# Antibody Fv variants against an archaeal ArsR family transcriptional regulator

Target, an ArsR family transcriptional regulator from Archaea: MSENMCGSETFDGIPEVPDEVGGMVERAGGIDKIVRGLPSEDVLTEKCQIFAALSSSVRLRIMYILAGADLCPSAIKVLTGMSESRISYHLDILEGAGLVKHGPWRRWRIYSLTEEGRAFMYASERSDANAI

Starting Fv, numbered sequentially along each chain: VH: DVQLQESGPSLVKPSQTLSLTCSVTGDSISKGLWSWIRKFPGNRLEYMGYVDDDGETEYNPSLKSRISITRDTSKNQYYLDLNSVTTEDTATYYCANLSKNYWGQGTLVTVSA VL: DIVLTQSPATLSVTPGNSVSLSCRASQSVYNFLHWYQQKSHESPRLLIKYVNKLLSGIPSRFSGSGSGTDFTLSINSVETEDFGMYFCQQILTDNPTFGGGTKLEIK

Co-folded model of the target and the binder:
């Protein structure tokens, strides 16, 4: 009995799914509407670049530090204990991914999170709170 | 103008240590990531590692057991020591600071009995 | 290690024509790819960072494109000063590997 409902039936090139799943697809407006709502390949690629830039504990630490304050590389050196040149290397990667930016402030170059960087940190902080 | 110049022997025997010096003028090595890169016959480039502001190093894992990169800020020089060389270490060796796009002229080192 | 395969190994071109140089990665490097030029008897120099960001002073006839595993360096209207070797480099990992190079030579 149960094997006849799920295992052997196909129609219209769409794999057979449980009725509950078919109902969910219909309420979403059909398969075509779901596909049209997907981000473009360019958007997906851009997001993957962001995640690749963030797949480093060092760069994540820099992101958390900059979420707390806008800082120059020498201040980040004090907070991390890393050489200023290693920090600048990682800041370049984060800037290339659109997560940080810099500008002049008096005699210093000050790094800050971009809007994209802040959005990631907001989501990350909510995840941290849920995990604890 | 910033200049990087490699110096050292052009011929080294197998099992010996290859030792090179990079002399830097026009900028201080006290800041930056100061690297060694080599180019094999057939034009393949290999990143070897660097020494940083604090004298700490990062090395290519394939070389980690036999490479040493050091510096002397008073001479504005940094160094490559590559132990236990074989003929496969024959290459043109460059000193470089990749983030500042500084490169030396390169020096050919041949490892031959 | 991530392997970068450049093709063709040698490309012969008449000045004034346009060319494209290919770099293919063994796995995705996203946009973490740089292009270098090395002219005869000179050291390498960086041309393009992060696929398509030209360094200051690099002529606008140079451009880069691609993502993931397939990348292209394009030179529109090649000039005699452009002949030499071209290398791609991935900087995704802590061991930034280079491609085998493409030699651009006069036809």
């Amino acid at each position: 009995m149960s094997e006849n409902m799920c295992g052997s039936e196909t129609f219209d090139g769409i794999p057979e799914v449980p009725d509950e799943v078919g109902g969910m697809v219909e309420r979403a407006g059909g398969i075509d509407k779901i596909v049209r709502g997907l981000p473009s390949e360019d958007v997906l690629t851009e997001k993957c670049q962001i995640f690749a830039a963030l797949s480093s504990s060092v760069r994540l630490r820099i992101m958390y530090i900059l979420a707390g304050a806008d800082l120059c590389p020498s201040a980040i050196k004090v907070l991390t204990g890393m050489s200023e040149s290693r920090i600048s290397y990682h800041l370049d990667i984060l800037e290339g991914a659109g997560l940080v930016k810099h500008g002049p402030w008096r005699r210093w170059r000050i790094y800050s999170l971009t809007e994209e960087g802040r959005a990631f940190m907001y989501a990350s902080e909510r995840s941290d709170a849920n995990a604890i | 103008d910033v200049q990087l110049q490699e110096s050292g022997p052009s011929l080294v025997k197998p099992s010996q240590t290859l030792s090179l010096t990079c002399s830097v003028t026009g900028d201080s090595i006290s800041k930056g990531l100061w690297s060694w890169i080599r180019k094999f016959p057939g034009n393949r480039l290999e990143y070897m590692g660097y020494v940083d502001d604090d004298g700490e190093t990062e090395y290519n894992p394939s070389l980690k057991s036999r490479i040493s990169i050091t510096r002397d800020t008073s001479k504005n020089q940094y160094y490559l020591d590559l132990n236990s060389v074989t003929t496969e270490d024959t290459a043109t060796y460059y000193c470089a600071n990749l983030s500042k796009n500084y490169w030396g002229q390169g020096t050919l080192v041949t490892v031959s009995a | 290690d991530i392997v970068l395969t450049q093709s063709p190994a040698t490309l012969s071109v008449t000045p004034g024509n346009s060319v494209s140089l290919s770099c293919r990665a063994s796995q995705s490097v996203y946009n973490f790819l740089h292009w270098y030029q090395q002219k005869s008897h000179e050291s390498p120099r960086l041309l393009i960072k992060y696929v398509n960001k030209l360094l200051s002073g690099i002529p606008s006839r140079f451009s880069g494109s691609g993502s993931g595993t397939d990348f292209t360096l394009s030179i529109n209207s090649v000039e005699t000063e452009d002949f030499g070797m071209y290398f791609c480099q991935q900087i995704l990992t802590d061991n930034p590997t280079f491609g085998g190079g493409t030699k651009l030579e006069i036809k």

All structures and effects on binding described here come from computation, not experiment.

## 1. Light F32Y and V51A

Light F32 in CDR-L1 rests against target A52, A53 and I93, while light V51 in CDR-L2 makes no lasting contact. With F32Y and V51A, computed binding goes down. The variant has no reliable pose, so the cause could be either the added hydroxyl or the smaller residue at 51.

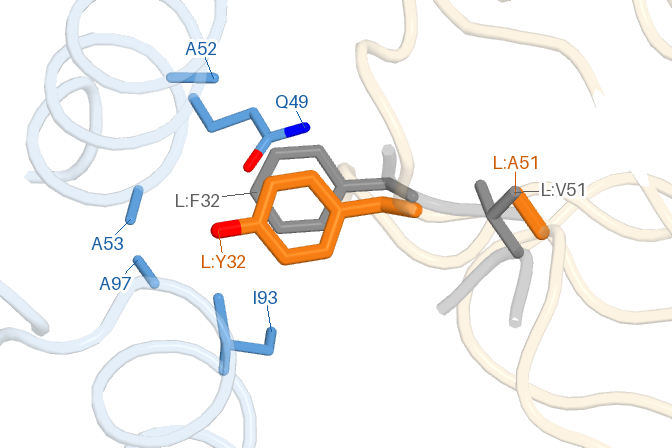
Light F32Y and V51A near target A52, A53 and I93, with old side chains gray, new ones orange and target residues blue. In every panel, a dashed line is a polar contact in that particular model; only those that persist from model to model count as bonds in the text.

## 2. Heavy Y50M and light Y30K

Heavy Y50 in CDR-H2 hydrogen-bonds to target R86, and light Y30 in CDR-L1 lies against target C48, Q49 and A52. Substituting methionine and lysine, respectively, makes predicted binding much weaker. No dependable pose emerges. Losing the hydroxyl beside R86 or trading a ring for a charge could be responsible.

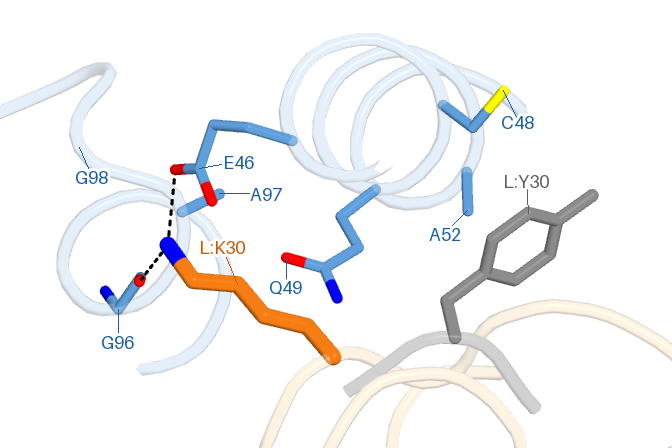
Light Y30K beside target C48, Q49 and A52.

## 3. Light Y30N and D94E

Light Y30, against target C48, Q49 and A52, becomes asparagine. Light D94 in CDR-L3, which has no steady partner, becomes glutamate. The pair is expected to enhance affinity, and this variant becomes the parent.

N30 touches target Q49 and hydrogen-bonds to its backbone. E94 forms a salt bridge with target R86, hydrogen-bonds to H90 and lies against Y89 and H90. Nearby, light I91 and T93 gain backbone hydrogen bonds to target Y89, and light L92 meets target A52. Light F32 loses target A53, and light Y50 its bond to target D92. Glutamate's extra methylene plausibly brings the charge within reach of R86, though the two substitutions' contributions cannot be separated.

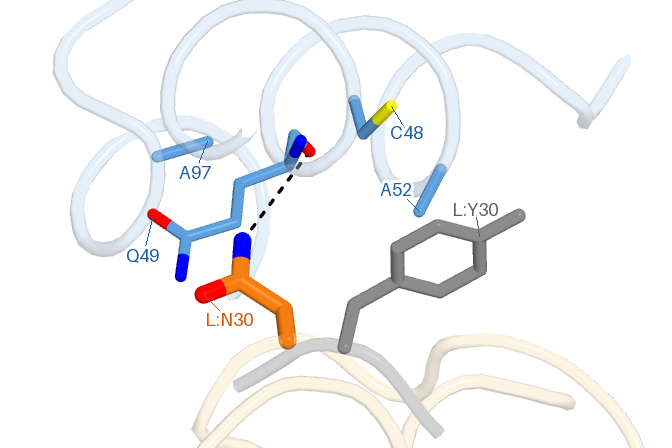
Light Y30N beside target C48, Q49 and A52.

## 4. Heavy D53K and light L92D

Heavy D53 in CDR-H2 sits against target S83 and S85, hydrogen-bonding to S85 and the backbone of E84 and S85. Light L92 touches target A52, and its backbone bonds to R59 and Y89. With D53K and L92D, computed binding drops sharply and the pose is uncertain. Lysine cannot accept aspartate's hydrogen bonds, and a carboxylate probably suits the nonpolar A52 poorly.

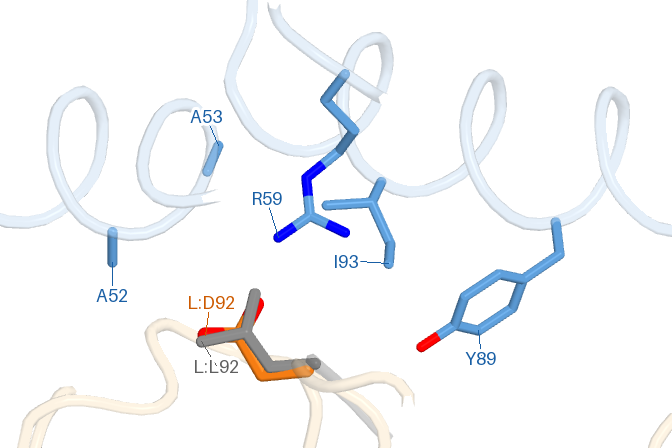
Light L92D, overlaid on the parent's pose, near target A52, R59 and Y89.

## 5. Heavy G32D and D53Y

The backbone of heavy G32 in CDR-H1 hydrogen-bonds to target S85, which heavy D53 also engages. Together, G32D and D53Y are expected to reduce affinity greatly. The model cannot place this variant with confidence. Added bulk at either position may crowd the close polar fit around S85.

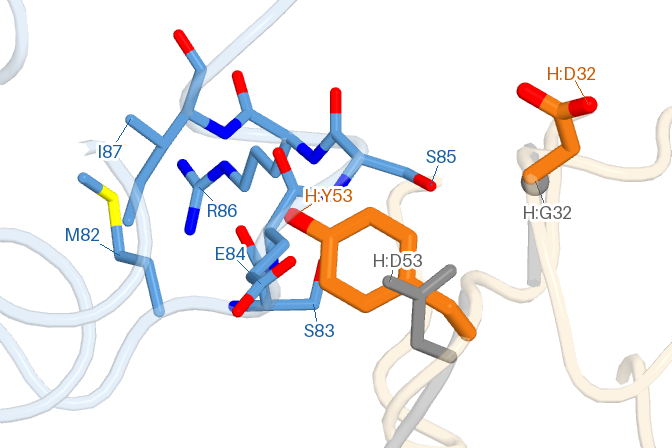
Heavy G32D and D53Y, overlaid on the parent's pose, near target S83, E84 and S85.

## 6. Light N30R

Arginine replaces light N30, which touches target Q49 and bonds to its backbone. Predicted binding is weaker. R30 still touches Q49 but extends to target A97 and bonds to the backbone of G96 instead, while heavy Y50 regains its bond to target R86. These gains apparently do not make up for asparagine's short link to the Q49 backbone.

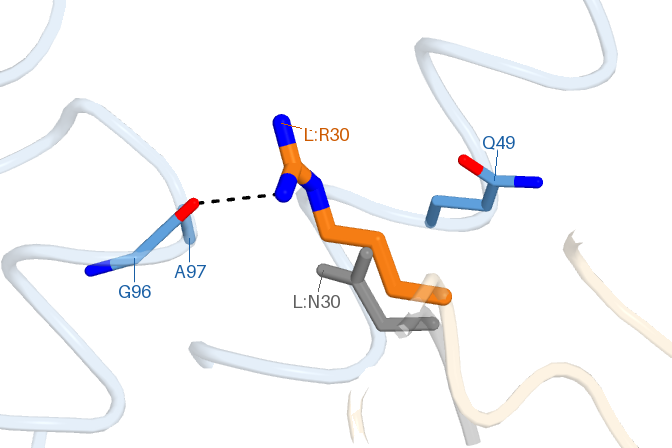
Light N30R among target Q49, G96 and A97.

## 7. Heavy D54Y and S99L, light N30Y and E94D

Heavy D54 forms a salt bridge with target K77 and touches S83, while heavy S99 in CDR-H3 has no regular contact. They become tyrosine and leucine. Light N30Y and E94D restore the starting residues beside target Q49 and R86. Computed binding goes down steeply.

Heavy Y54 lies against target M82 and S83 without the salt bridge, and heavy L99 reaches target Y89. Light Y30 again covers target C48, Q49 and A52, but light D94 is disengaged, and light I91 and T93 lose their bonds to Y89. Salt bridges return from heavy D52 to target R86 and light K49 to target D92. Even so, the new contacts seem a poor exchange for the polar ones lost.

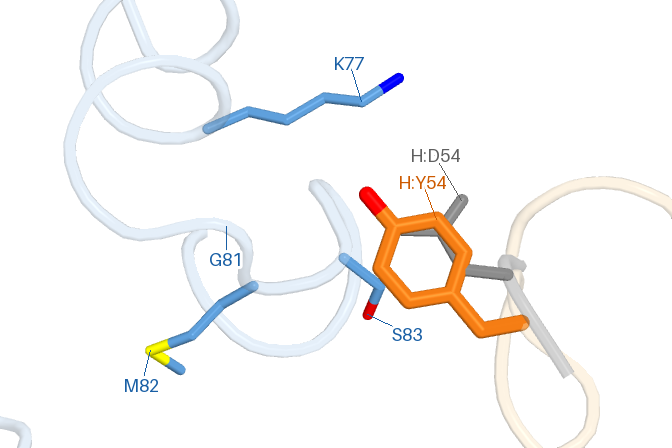
Heavy D54Y near target K77, M82 and S83.

## 8. Heavy L33V, D54S and E58R, light I91L

Heavy L33 touches target S85, heavy D54 and E58 pair with target K77 and R86, and the light I91 backbone bonds to target Y89. With L33V, D54S, E58R and I91L, predicted binding is far weaker. No trustworthy pose results. Charge is a likely factor, since both acids disappear and R58 would face another arginine.

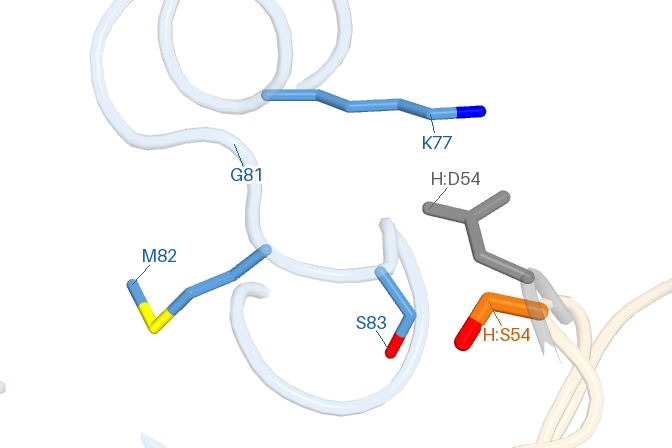
Heavy D54S near target K77 and S83.

## 9. Heavy K31Y and light N30W

Heavy K31 in CDR-H1 forms a salt bridge with target E84, and light N30 bonds to the target Q49 backbone. Substituting tyrosine and tryptophan, respectively, is expected to reduce affinity substantially. The pose is unresolved, but neither ring is likely to reproduce the polar interaction it replaces.

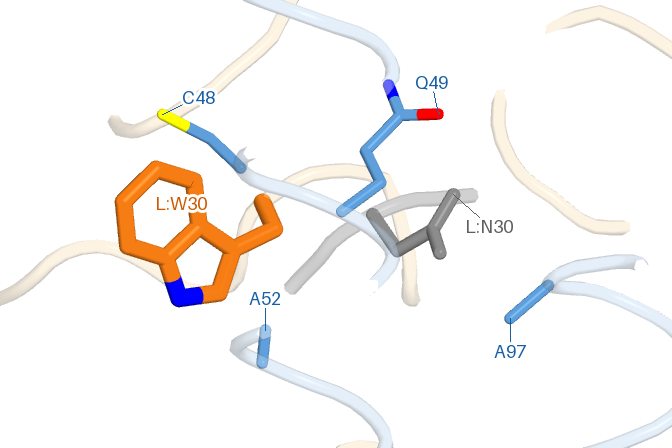
Light N30W beside target C48, Q49 and A52.

## 10. Heavy D53G, light I91V, L92F and E94G

Heavy D53 bonds to target E84 and S85. In CDR-L3, light I91 and L92 bond to target Y89 through their backbones, and light E94 engages target R86, Y89 and H90. D53G, I91V, L92F and E94G together send computed binding far down, leaving no credible pose. The glycines remove two well-connected carboxylates, which may explain it, although F92 could also crowd the site.

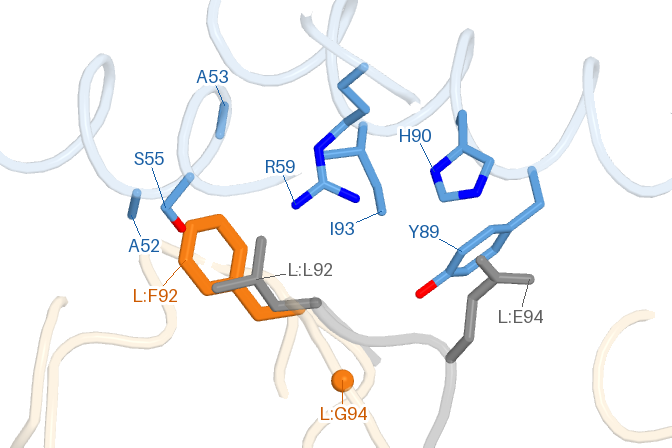
Light L92F and E94G, overlaid on the parent's pose, near target A52, Y89 and H90.

## 11. Light L92Y

Light L92, touching target A52 and backbone-bonded to R59 and Y89, becomes tyrosine. Predicted binding is much weaker. Y92 keeps contact with A52 and hydrogen-bonds to its backbone, but the bonds to R59 and Y89 disappear. The larger ring probably keeps the loop from seating as it does with leucine.

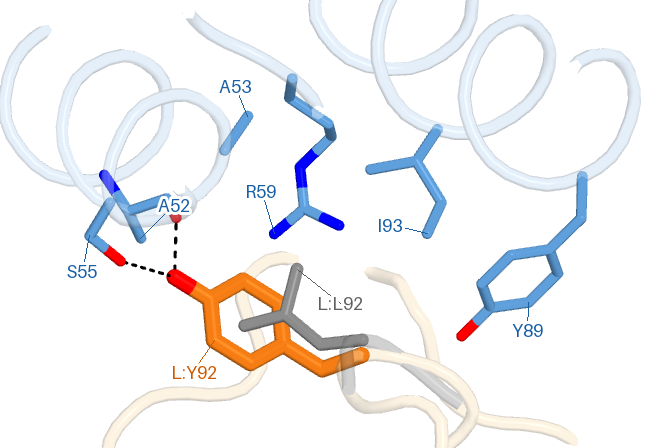
Light L92Y among target A52, R59 and Y89.

## 12. Heavy K31L and D53T, light S28F and E94D

Heavy K31 pairs with target E84, heavy D53 bonds to E84 and S85, light S28 grazes target A52, and light E94 pairs with target R86. Combining K31L, D53T, S28F and E94D is expected to reduce affinity severely. Without a reliable pose the cause is unclear, though polar anchors on both chains are disturbed at once.

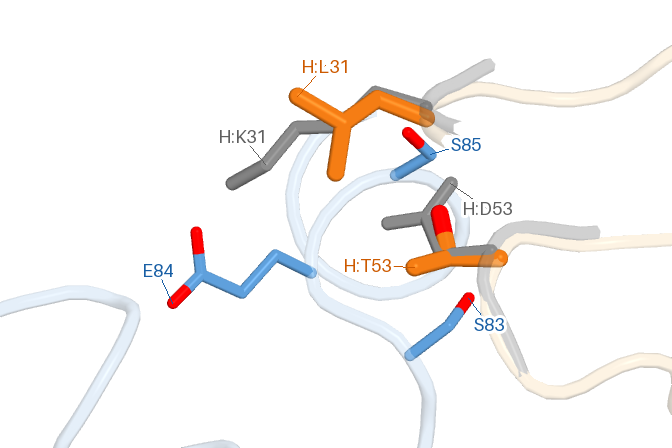
Heavy K31L and D53T, overlaid on the parent's pose, near target S83, E84 and S85.

## 13. Light S28N

Asparagine replaces light S28 in CDR-L1, which only brushes target A52. Computed binding goes up, and this variant becomes the parent. N28 rests against target Q49 and A52, so the slightly longer side chain appears to close a gap beside this helix.

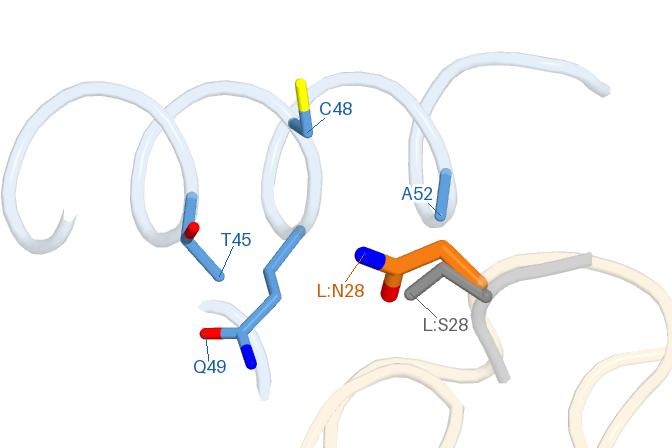
Light S28N beside target Q49 and A52.

## 14. Light F32Y, L55E, I91T and P96K

Light F32 now touches target I93 and G96, and the light I91 backbone bonds to target Y89. Light L55 in CDR-L2 and P96 in CDR-L3 have no steady contacts. With F32Y, L55E, I91T and P96K, predicted binding is stronger, and all four carry forward.

Y32 stays against target I93 and hydrogen-bonds to the target D92 backbone. T91 keeps the bond to Y89, K96 adds contact with that ring, and E55 remains unengaged. Light N28 loses target Q49, and light E94 loses its H90 hydrogen bond and its close packing with R86, but keeps the salt bridge. Y32 and K96 are plausible contributors, though neither is tested alone. F32Y also appears in variant 1, so its surroundings or accompanying substitutions seem to matter.

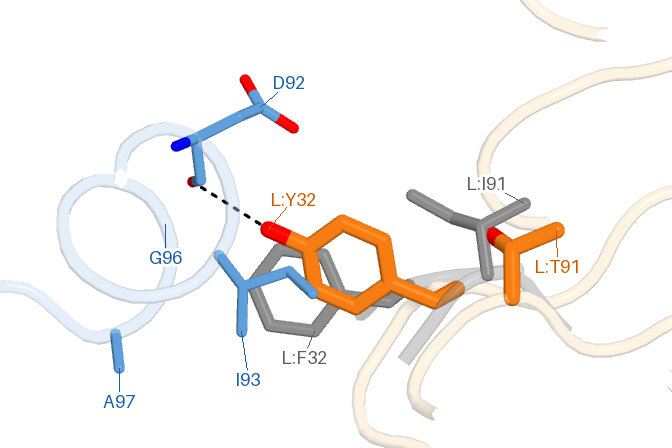
Light F32Y and I91T, with target D92, I93 and G96.

## 15. Light N30Y, Y32F, T91V and E94D

Light N30 and Y32 bond to the backbones of target Q49 and D92, light T91 bonds to target Y89, and light E94 pairs with target R86. With N30Y, Y32F, T91V and E94D, computed binding falls a long way, and the parent stands.

The pose shifts. Y30 and F32 touch the target without hydrogen bonds, V91 only skims Y89, and D94 has no stable partner. Heavy E58 loses target R86 as heavy D52 pairs with it, and light N28 leaves target A52. Losing several light-chain polar anchors together probably lets the Fv slide.

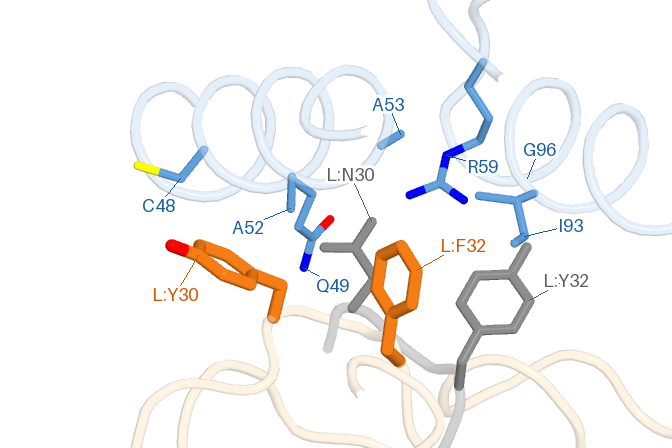
Light N30Y and Y32F near target Q49, A52 and I93.

## The final design

Variant 14 is the best overall, with a confidently modelled interface and far stronger predicted binding than the start. It carries light S28N, Y30N, F32Y, L55E, I91T, D94E and P96K, and an unchanged heavy chain.

Final sequence: VH: DVQLQESGPSLVKPSQTLSLTCSVTGDSISKGLWSWIRKFPGNRLEYMGYVDDDGETEYNPSLKSRISITRDTSKNQYYLDLNSVTTEDTATYYCANLSKNYWGQGTLVTVSA VL: DIVLTQSPATLSVTPGNSVSLSCRASQNVNNYLHWYQQKSHESPRLLIKYVNKLESGIPSRFSGSGSGTDFTLSINSVETEDFGMYFCQQTLTENKTFGGGTKLEIK

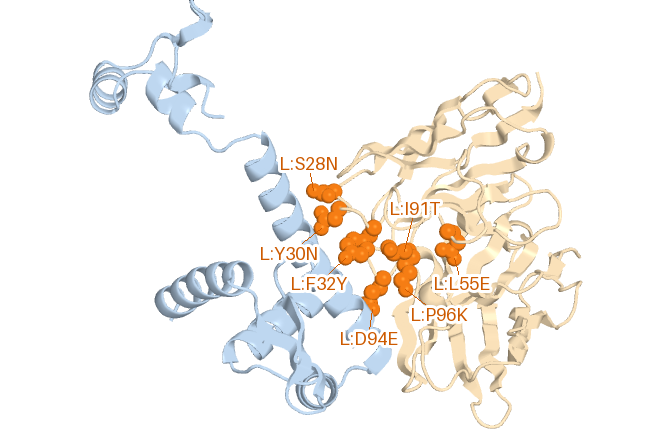
The final complex, with the target pale blue, the binder pale orange and side chains that differ from the start as orange spheres.

## What the predictions favor

Around target K77 and S83 to R86, the predictions favor an acidic CDR-H2: heavy D52 and D53 for the serines, D54 for K77 and E58 for R86, with heavy G32 and L33 against S85. Every variant replacing D53 or D54 has much weaker predicted binding, although each carries other substitutions too.

Target Y89 is the focus of CDR-L3, taking backbone bonds from light 91 to 93 and side-chain contact from light E94 and K96. Light 94 appears to need glutamate's length to reach target R86, and light 92 suits leucine against target A52 and I93. Beside target Q49 and A52, the modest amides of light N28 and N30 are favored, and light Y32 can bond to the target D92 backbone in the final setting.

On these predictions, avoid long basic or aromatic side chains at light 30, rings or an acid at light 92, shortening light E94, and removing or reversing the CDR-H2 charges. The clearest single-substitution evidence is for asparagine over serine at light 28, asparagine over arginine at light 30, and leucine over tyrosine at light 92.